Substitutions in an antibody Fv designed against Brachionus thioredoxin

The target is thioredoxin from Brachionus, a member of a family of small redox proteins. The site spans its Trp-Cys-Gly-Pro-Cys motif, the adjoining helix and nearby loops. All structures and effects described here are computed predictions for the binding interface, not measurements.

Target sequence: MVVRKVNTINEFNSYLQNPTFKSTVVKFTAQWCGPCRIIQPYFEQLSCSYPSVQFLEVDVDHLPDIMNWAQVRAMPTFTVFKNCIKIQEMVGVDQNELHNLIRKFAF

Starting Fv: VH: EVQLLESGGGLVQPGGSLRLSCAASGFDFYYQLMMWVRQAPGKGLEWVSGILAALGYIVYADSVKGRFTISRDNSKNTLYLQMNSLRAEDTAVYYCAYLDHLGPGGRISAIWGQGTMVTVSS VL: DIQMTQSPSTLSASVGDRVTITCRASQSVNKALAWYQQKPGKAPKLLIYKISSLQSGVPSRFSGSGSGTEFTLTISSLQPDDFATYYCQQYNPVTTFGQGTKVEIK

Predicted starting complex, target first:
Amino acid sequence: MVVRKVNTINEFNSYLQNPTFKSTVVKFTAQWCGPCRIIQPYFEQLSCSYPSVQFLEVDVDHLPDIMNWAQVRAMPTFTVFKNCIKIQEMVGVDQNELHNLIRKFAF
Amino acid sequence: EVQLLESGGGLVQPGGSLRLSCAASGFDFYYQLMMWVRQAPGKGLEWVSGILAALGYIVYADSVKGRFTISRDNSKNTLYLQMNSLRAEDTAVYYCAYLDHLGPGGRISAIWGQGTMVTVSS
Amino acid sequence: DIQMTQSPSTLSASVGDRVTITCRASQSVNKALAWYQQKPGKAPKLLIYKISSLQSGVPSRFSGSGSGTEFTLTISSLQPDDFATYYCQQYNPVTTFGQGTKVEIK
């Protein structure tokens, strides 16, 4: 519910510029990526637990330019943005690592 | 170099048990959606079980549910398939495999072991 | 479970023929569709993933197409090395295989 799907590059830029949130975490995903789909419920759960963090999802087949700009090379990748600047990322499906990443930038 | 090596196959009587191993090298299977796939002699491929250990995700084919248990030993980077209450129809070559979604540029690769033969006969 | 129905079961063809193998899913597979080649005594070899993406090192005479629930593997000009059994696979994310298509020399 709190995780928002990005539909366009303009929409993505608008989300990153939203001053309401302390940081933004972006999940780079694809429909064909099994691990990406299996971790999705946990990502949704975290979005409810950390309301100060904006949670976005970018489908790399639909928005390849965002993937390339963010220099994402593997699926899934979780990238943290603050002040429109990429500050950290995590590749893969380690739940504890993802939780720690989000918590680090929630406060 | 990424490799999967199955072992533990053999001849067993109906109702018996056998444990297969899949030793992984060159990657950490913990973060991959690993699977067991079997192929009866002269027959097609049949998916048996899958595990994504990092997410606690384990699923079984209906034909083996309750009889087979997939597990792992992370310190040995090894996947196991415990097969109980074996039946003649479980006779097959058993492969461990996965599709690597973490490849550069969004590429997928498929990694298969060479298989281990399980024969269930009276 | 998503059922995968593959046809034909066996196909006789000559070198140079265009070969088409069809796979039908009982429901959408979200582009998680692959094709494998298997020769006797060997593990399956990945040819195509994501419906139409050619795996590295696979000859360009192999192609995949399809959408929704119907998918096709095509060999544009059959070569001697292509006599084998072919399987479709959905991996969304629980895997199911088609029954296989044996391509035999005519």

HC and LC mark the binder's heavy and light chains, each numbered sequentially, and residues without a chain label belong to the target. At the start, CDR-H2 covers a hydrophobic patch around Ile38 and Val93, while CDR-H3 and the light chain surround Trp32. Each variant is compared with the parent sequence, the best design up to that point.

The first variant is HC Leu52→Asn + HC Leu55→Glu + LC Asn30→Thr. In CDR-H2, HC Leu52 contacts Pro35, Ile38 and Val93, and HC Leu55 contacts Ile38, Ile39, Val93 and Gln95. LC Asn30 rests on Gln31. The result is a large predicted loss, with no reliable binding pose. Polar and charged groups probably suit this hydrophobic patch poorly, although the three effects cannot be separated.

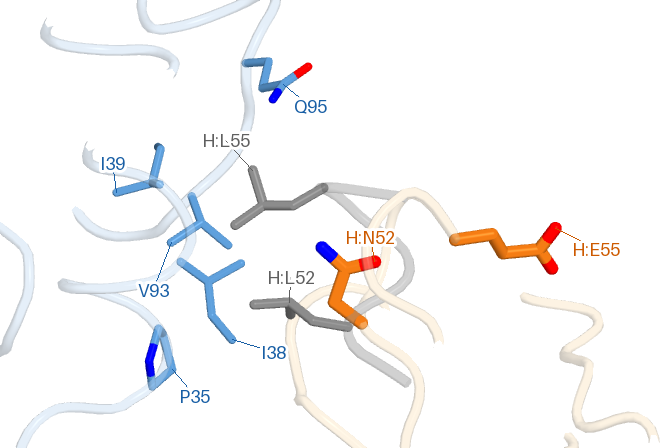
HC Leu52→Asn + HC Leu55→Glu overlaid on the parent pose near Pro35, Ile38, Ile39, Val93 and Gln95, with old side chains gray, new ones orange and target residues blue. The close-ups each come from a single predicted structure, whose polar contacts are dashed; the description keeps to bonds found in a majority of the models.

HC Leu52→Phe + HC Leu102→Thr changes the same CDR-H2 leucine along with a CDR-H3 leucine that lies against Ala74. The predicted effect is strongly negative, and the model cannot place the Fv with confidence. The ring may be too bulky at HC 52, or threonine too small and polar at HC 102.

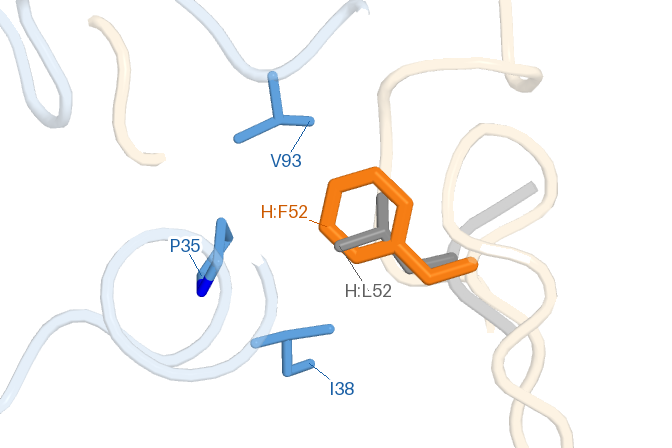
HC Leu52→Phe beside Pro35, Ile38 and Val93.

In HC Tyr31→Val + HC Leu52→Ser, the leucine is replaced together with a CDR-H1 tyrosine that touches Val93 and Asp94 and hydrogen-bonds to the latter. This is a much poorer predicted binder, also without a dependable pose. Valine cannot supply that hydrogen bond and serine offers little nonpolar surface, so both may contribute.

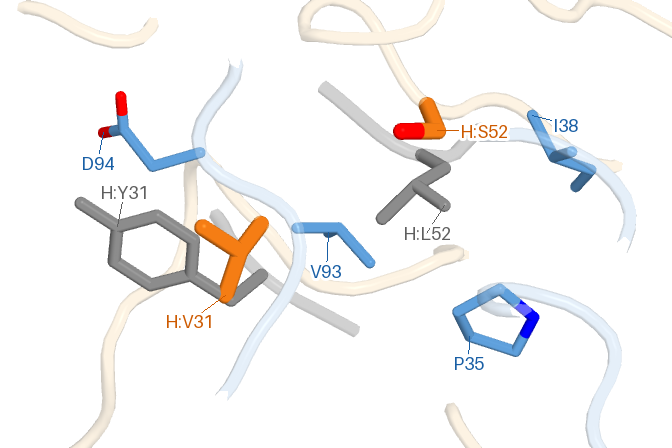
HC Tyr31→Val + HC Leu52→Ser near Pro35, Ile38, Val93 and Asp94.

HC Leu55→Tyr + HC His101→Leu + LC Asn92→Asp alters three regions. HC Leu55 sits on the hydrophobic patch, HC His101 lies against Trp32, Cys33 and Pro35, and LC Asn92 hydrogen-bonds to Arg37. The combination is predicted to be harmful. Its pose is uncertain, so crowding by tyrosine and removal of the histidine ring are only possible causes.

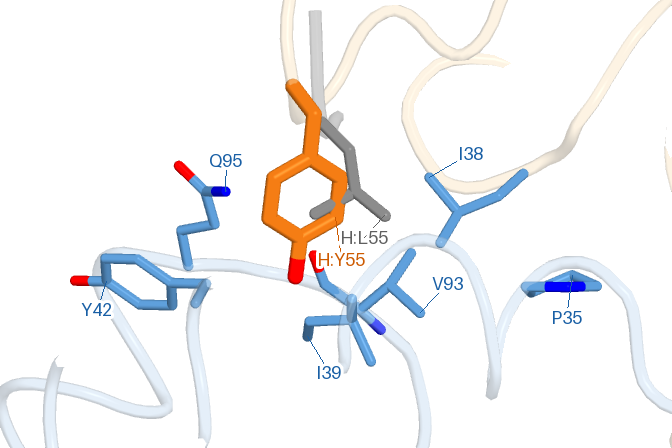
HC Leu55→Tyr overlaid on the parent pose near Ile38, Ile39, Tyr42, Val93 and Gln95.

HC His101→Phe changes only the ring that meets Trp32, Cys33 and Pro35. The substitution is predicted to be harmless but brings no clear benefit, and the parent sequence stays. Phenylalanine touches the same three residues, suggesting that a flat ring matters more here than histidine's polar nitrogens.

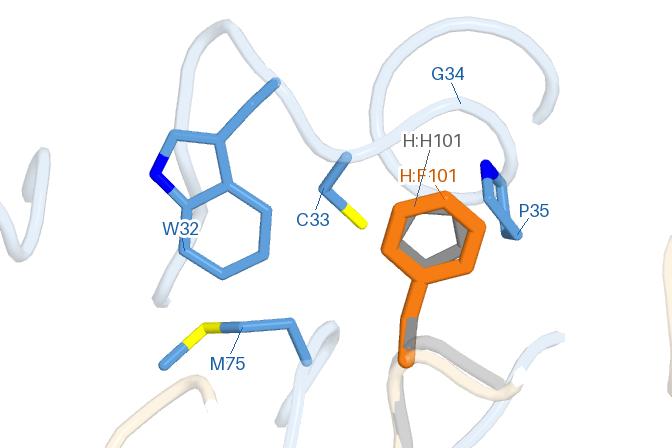
HC His101→Phe beside Trp32, Cys33 and Pro35.

HC Gly103→Ile + HC Gly106→Asn adds side chains to CDR-H3, where the first glycine grazes Arg73 and Ala74 and the second grazes Trp32 and Arg73. The pair gives a predicted gain and is carried forward. HC Asn106 packs against Trp32 and forms a backbone-to-backbone hydrogen bond with Arg73, while HC Ile103 remains peripheral. The contacts point toward the asparagine, but replacing either glycine could also stiffen the loop.

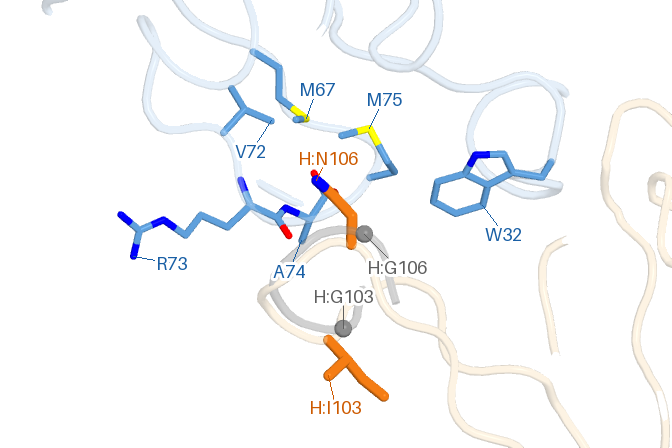
HC Gly103→Ile + HC Gly106→Asn near Trp32, Arg73, Ala74 and Met75.

Next is HC Ala54→Thr + HC Leu102→Phe + HC Gly105→Glu. HC Ala54 makes only faint contact with Val93 and Gln95, as HC Leu102 now does with Ala74, Met75, Val91 and Gly92. HC Gly105 shares a backbone hydrogen bond with Arg73. The predicted effect is positive, and all three enter the parent sequence. HC Thr54 rests on Val93 and hydrogen-bonds to the Gln95 backbone, HC Phe102 fits against Pro35, Pro76, Gly92 and Val93, and HC Glu105 keeps the backbone bond. Together, the new contacts appear to outweigh two that disappear, HC Leu52 with Pro35 and HC Leu55 with Val93.

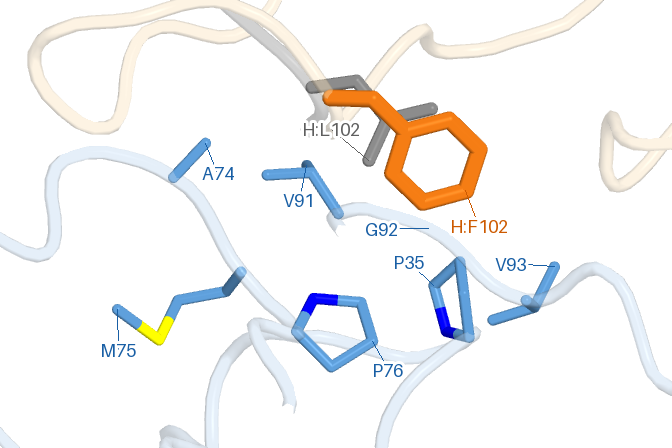
HC Leu102→Phe among Pro35, Ala74, Met75, Pro76, Gly92 and Val93.

HC Ile103→Leu exchanges isomers at a position that only brushes Arg73 and Ala74. The variant is a better predicted binder and becomes the parent sequence. Leucine is just as peripheral, so the contacts do not explain the gain.

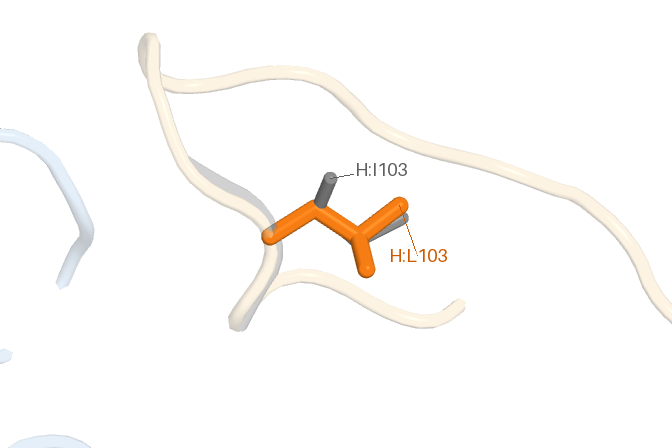
HC Ile103→Leu, with no target residue close enough to be drawn.

HC His101→Phe + LC Tyr91→Gly combines the earlier ring exchange beside Trp32, Cys33 and Pro35 with removal of a CDR-L3 side chain that now touches Trp32 only lightly. A large predicted loss follows. HC Phe101 keeps its contacts, but LC Gly91 has no stable ones. The hydrogen bonds from LC Asn30 to the Trp32 backbone and from LC Asn92 to Arg37 vanish, as does the contact of LC Pro93 with Gly34. Because the ring exchange was neutral in an earlier parent, the likelier cause is loss of a tyrosine that supports the light-chain loops.

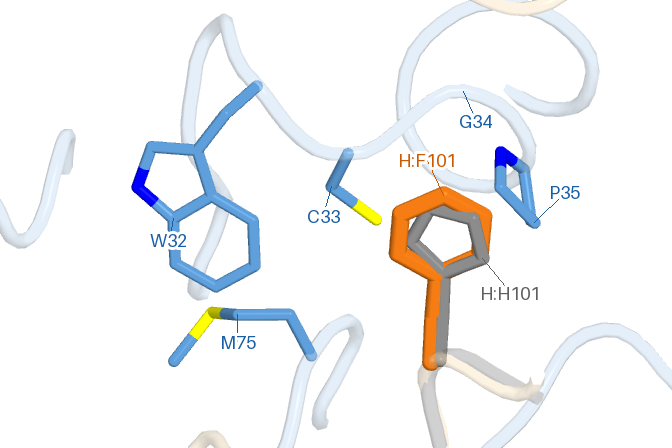
HC His101→Phe in this paired variant, beside Trp32, Cys33 and Pro35.

HC Leu55→Ile moves a methyl branch in the side chain lying against Ile38, Ile39 and Gln95. It is predicted to be very harmful. Isoleucine touches the same residues, so the contacts offer no explanation. Branching next to the backbone may fit this part of CDR-H2 poorly.

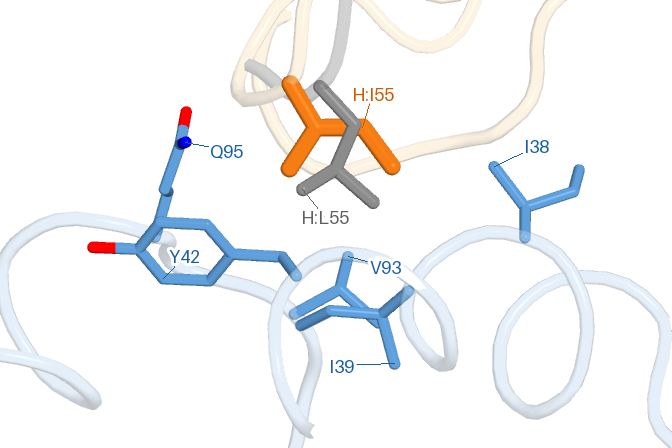
HC Leu55→Ile near Ile38, Ile39 and Gln95.

HC Phe102→Tyr + HC Glu105→Gly + HC Asn106→Phe reworks CDR-H3. HC Phe102 contacts Pro35, Pro76, Gly92 and Val93. HC Glu105 now forms a salt bridge with Arg73, HC Asn106 touches Trp32 and Met75, and both bond to the Arg73 backbone. The predicted effect is strongly negative. HC Tyr102 trades Val93 for Met75, and HC Gly105 retains its backbone bond but cannot form the salt bridge. HC Phe106 spreads over Trp32, Met67 and Val72 through Met75 while losing its backbone bond. The wider packing apparently fails to compensate for the lost polar links or the added hydroxyl.

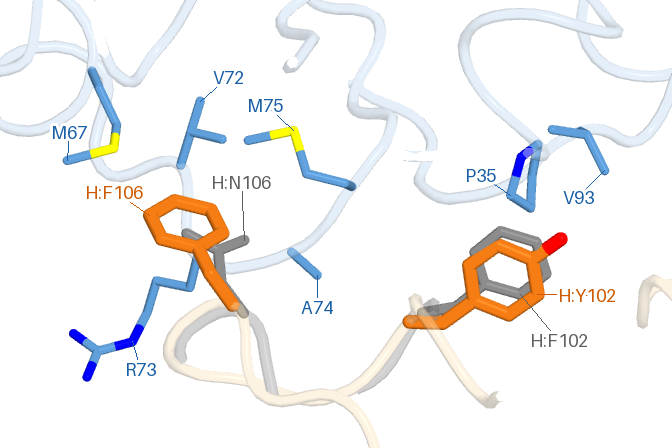
HC Phe102→Tyr + HC Asn106→Phe near Pro35, Met67, Arg73, Met75 and Val93.

HC Leu52→Trp + LC Lys50→Phe replaces a leucine on Ile38 and Val93 and a CDR-L2 lysine on Trp32. The variant is a far poorer predicted binder, for which no trustworthy pose emerges. Every replacement of HC Leu52, smaller or larger, has accompanied a large loss, which suggests a need for leucine's size and shape, though none was tested alone.

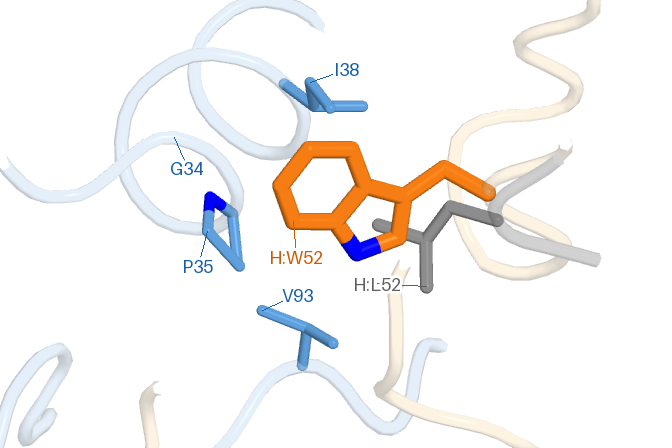
HC Leu52→Trp overlaid on the parent pose near Pro35, Ile38 and Val93.

HC Leu55→Ile + HC Ile108→Val pairs the isomer exchange at Ile38, Ile39 and Gln95 with shortening of a CDR-H3 side chain on Trp32. The predicted loss is large, although both positions keep their partners. HC Leu55→Ile alone was similarly costly, so little can be concluded about the valine.

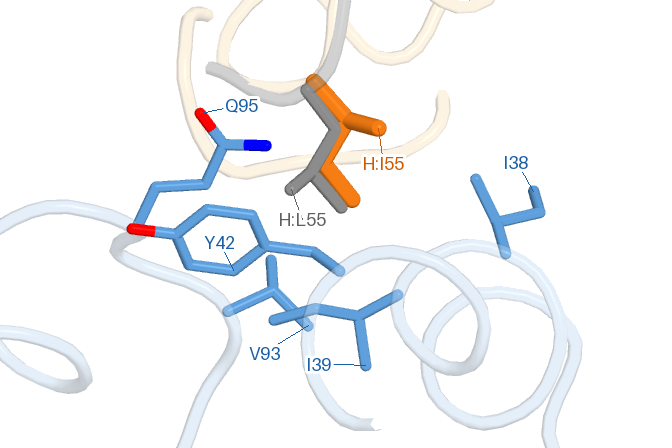
HC Leu55→Ile in this paired variant, near Ile38, Ile39 and Gln95.

HC Phe102→Gln puts an amide in place of the ring that meets Pro35, Pro76, Gly92 and Val93. This single change causes a large predicted loss. Glutamine holds no steady contact, HC Thr54 loses its hydrogen bond to Gln95, and HC Asn106 leaves Met75. The ring seems both to fill a nonpolar hollow and to steady the neighboring contacts.

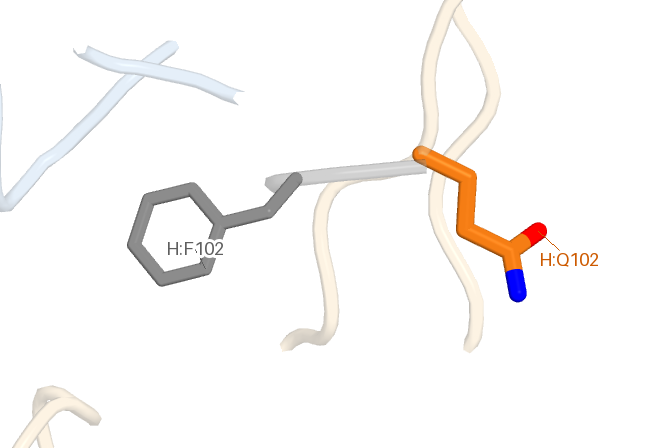
HC Phe102→Gln with the parent overlaid on the new pose and no target residue close enough to be drawn.

In HC Leu103→Met + LC Asn30→Tyr, the leucine lies at the margin of Arg73 and Ala74, while the CDR-L1 asparagine touches Gln31 and shares a backbone hydrogen bond with Trp32. The predicted effect is negative. Methionine stays marginal, and tyrosine keeps the Gln31 contact without the backbone bond. That missing bond is a plausible cause, but HC 103 has already mattered without a change in contacts.

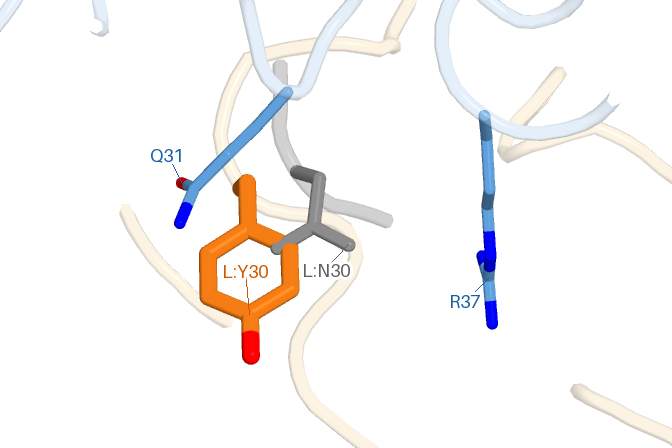
LC Asn30→Tyr near Gln31 and Arg37.

HC Tyr57→Ala + LC Lys50→Pro replaces a CDR-H2 ring on Ile38 and the lysine on Trp32. The pair is predicted to be very harmful, and the binding pose is unresolved. Alanine would probably leave Ile38 less covered, while proline could distort CDR-L2.

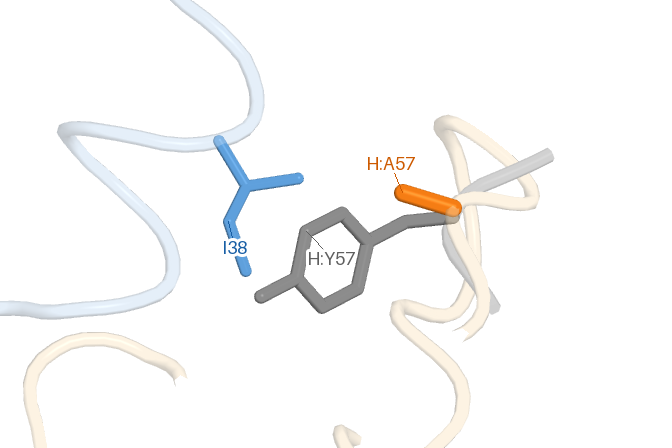
HC Tyr57→Ala overlaid on the parent pose beside Ile38.

The best design overall carries HC Ala54→Thr + HC Leu102→Phe + HC Gly103→Leu + HC Gly105→Glu + HC Gly106→Asn, with the light chain unchanged. It is a much better predicted binder than the starting Fv, and its modelled interface is moderately confident.

Final Fv: VH: EVQLLESGGGLVQPGGSLRLSCAASGFDFYYQLMMWVRQAPGKGLEWVSGILATLGYIVYADSVKGRFTISRDNSKNTLYLQMNSLRAEDTAVYYCAYLDHFLPENRISAIWGQGTMVTVSS VL: DIQMTQSPSTLSASVGDRVTITCRASQSVNKALAWYQQKPGKAPKLLIYKISSLQSGVPSRFSGSGSGTEFTLTISSLQPDDFATYYCQQYNPVTTFGQGTKVEIK

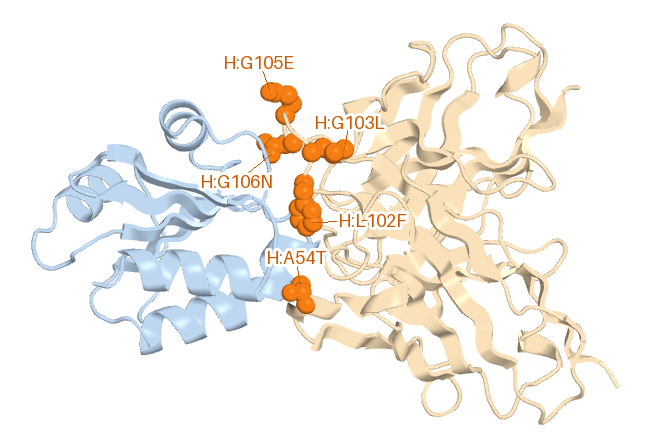
The final complex, with the target pale blue, the binder pale orange and side chains that differ from the start shown as orange spheres.

For this target, the predictions favor closely fitted nonpolar side chains on the hydrophobic patch: phenylalanine at HC 102 against Pro35, Pro76, Gly92 and Val93, and leucines at HC 52 and HC 55 around Ile38, flanked by HC Leu33 and HC Tyr57. Trp32 is enclosed by HC Asn106, HC Ile108, LC Lys31, LC Ala32, LC Lys50 and a ring at HC 101, where histidine and phenylalanine appear interchangeable. Leucine is preferred to isoleucine at HC 103 for reasons the contacts do not reveal.

The favored design also has polar links around the rim. HC Glu105 and HC Asn106 engage Arg73, HC Thr54 the Gln95 backbone, HC Tyr31 Asp94, LC Asn30 the Trp32 backbone, LC Lys31 Asp61, and LC Asn92 Arg37. The clearest changes to avoid are isoleucine at HC 55 and glutamine at HC 102. With less certainty, since they come from combined substitutions, the predictions also argue against replacing HC Leu52 or LC Lys50, removing the LC Tyr91 side chain, and trading polar links for aromatic bulk.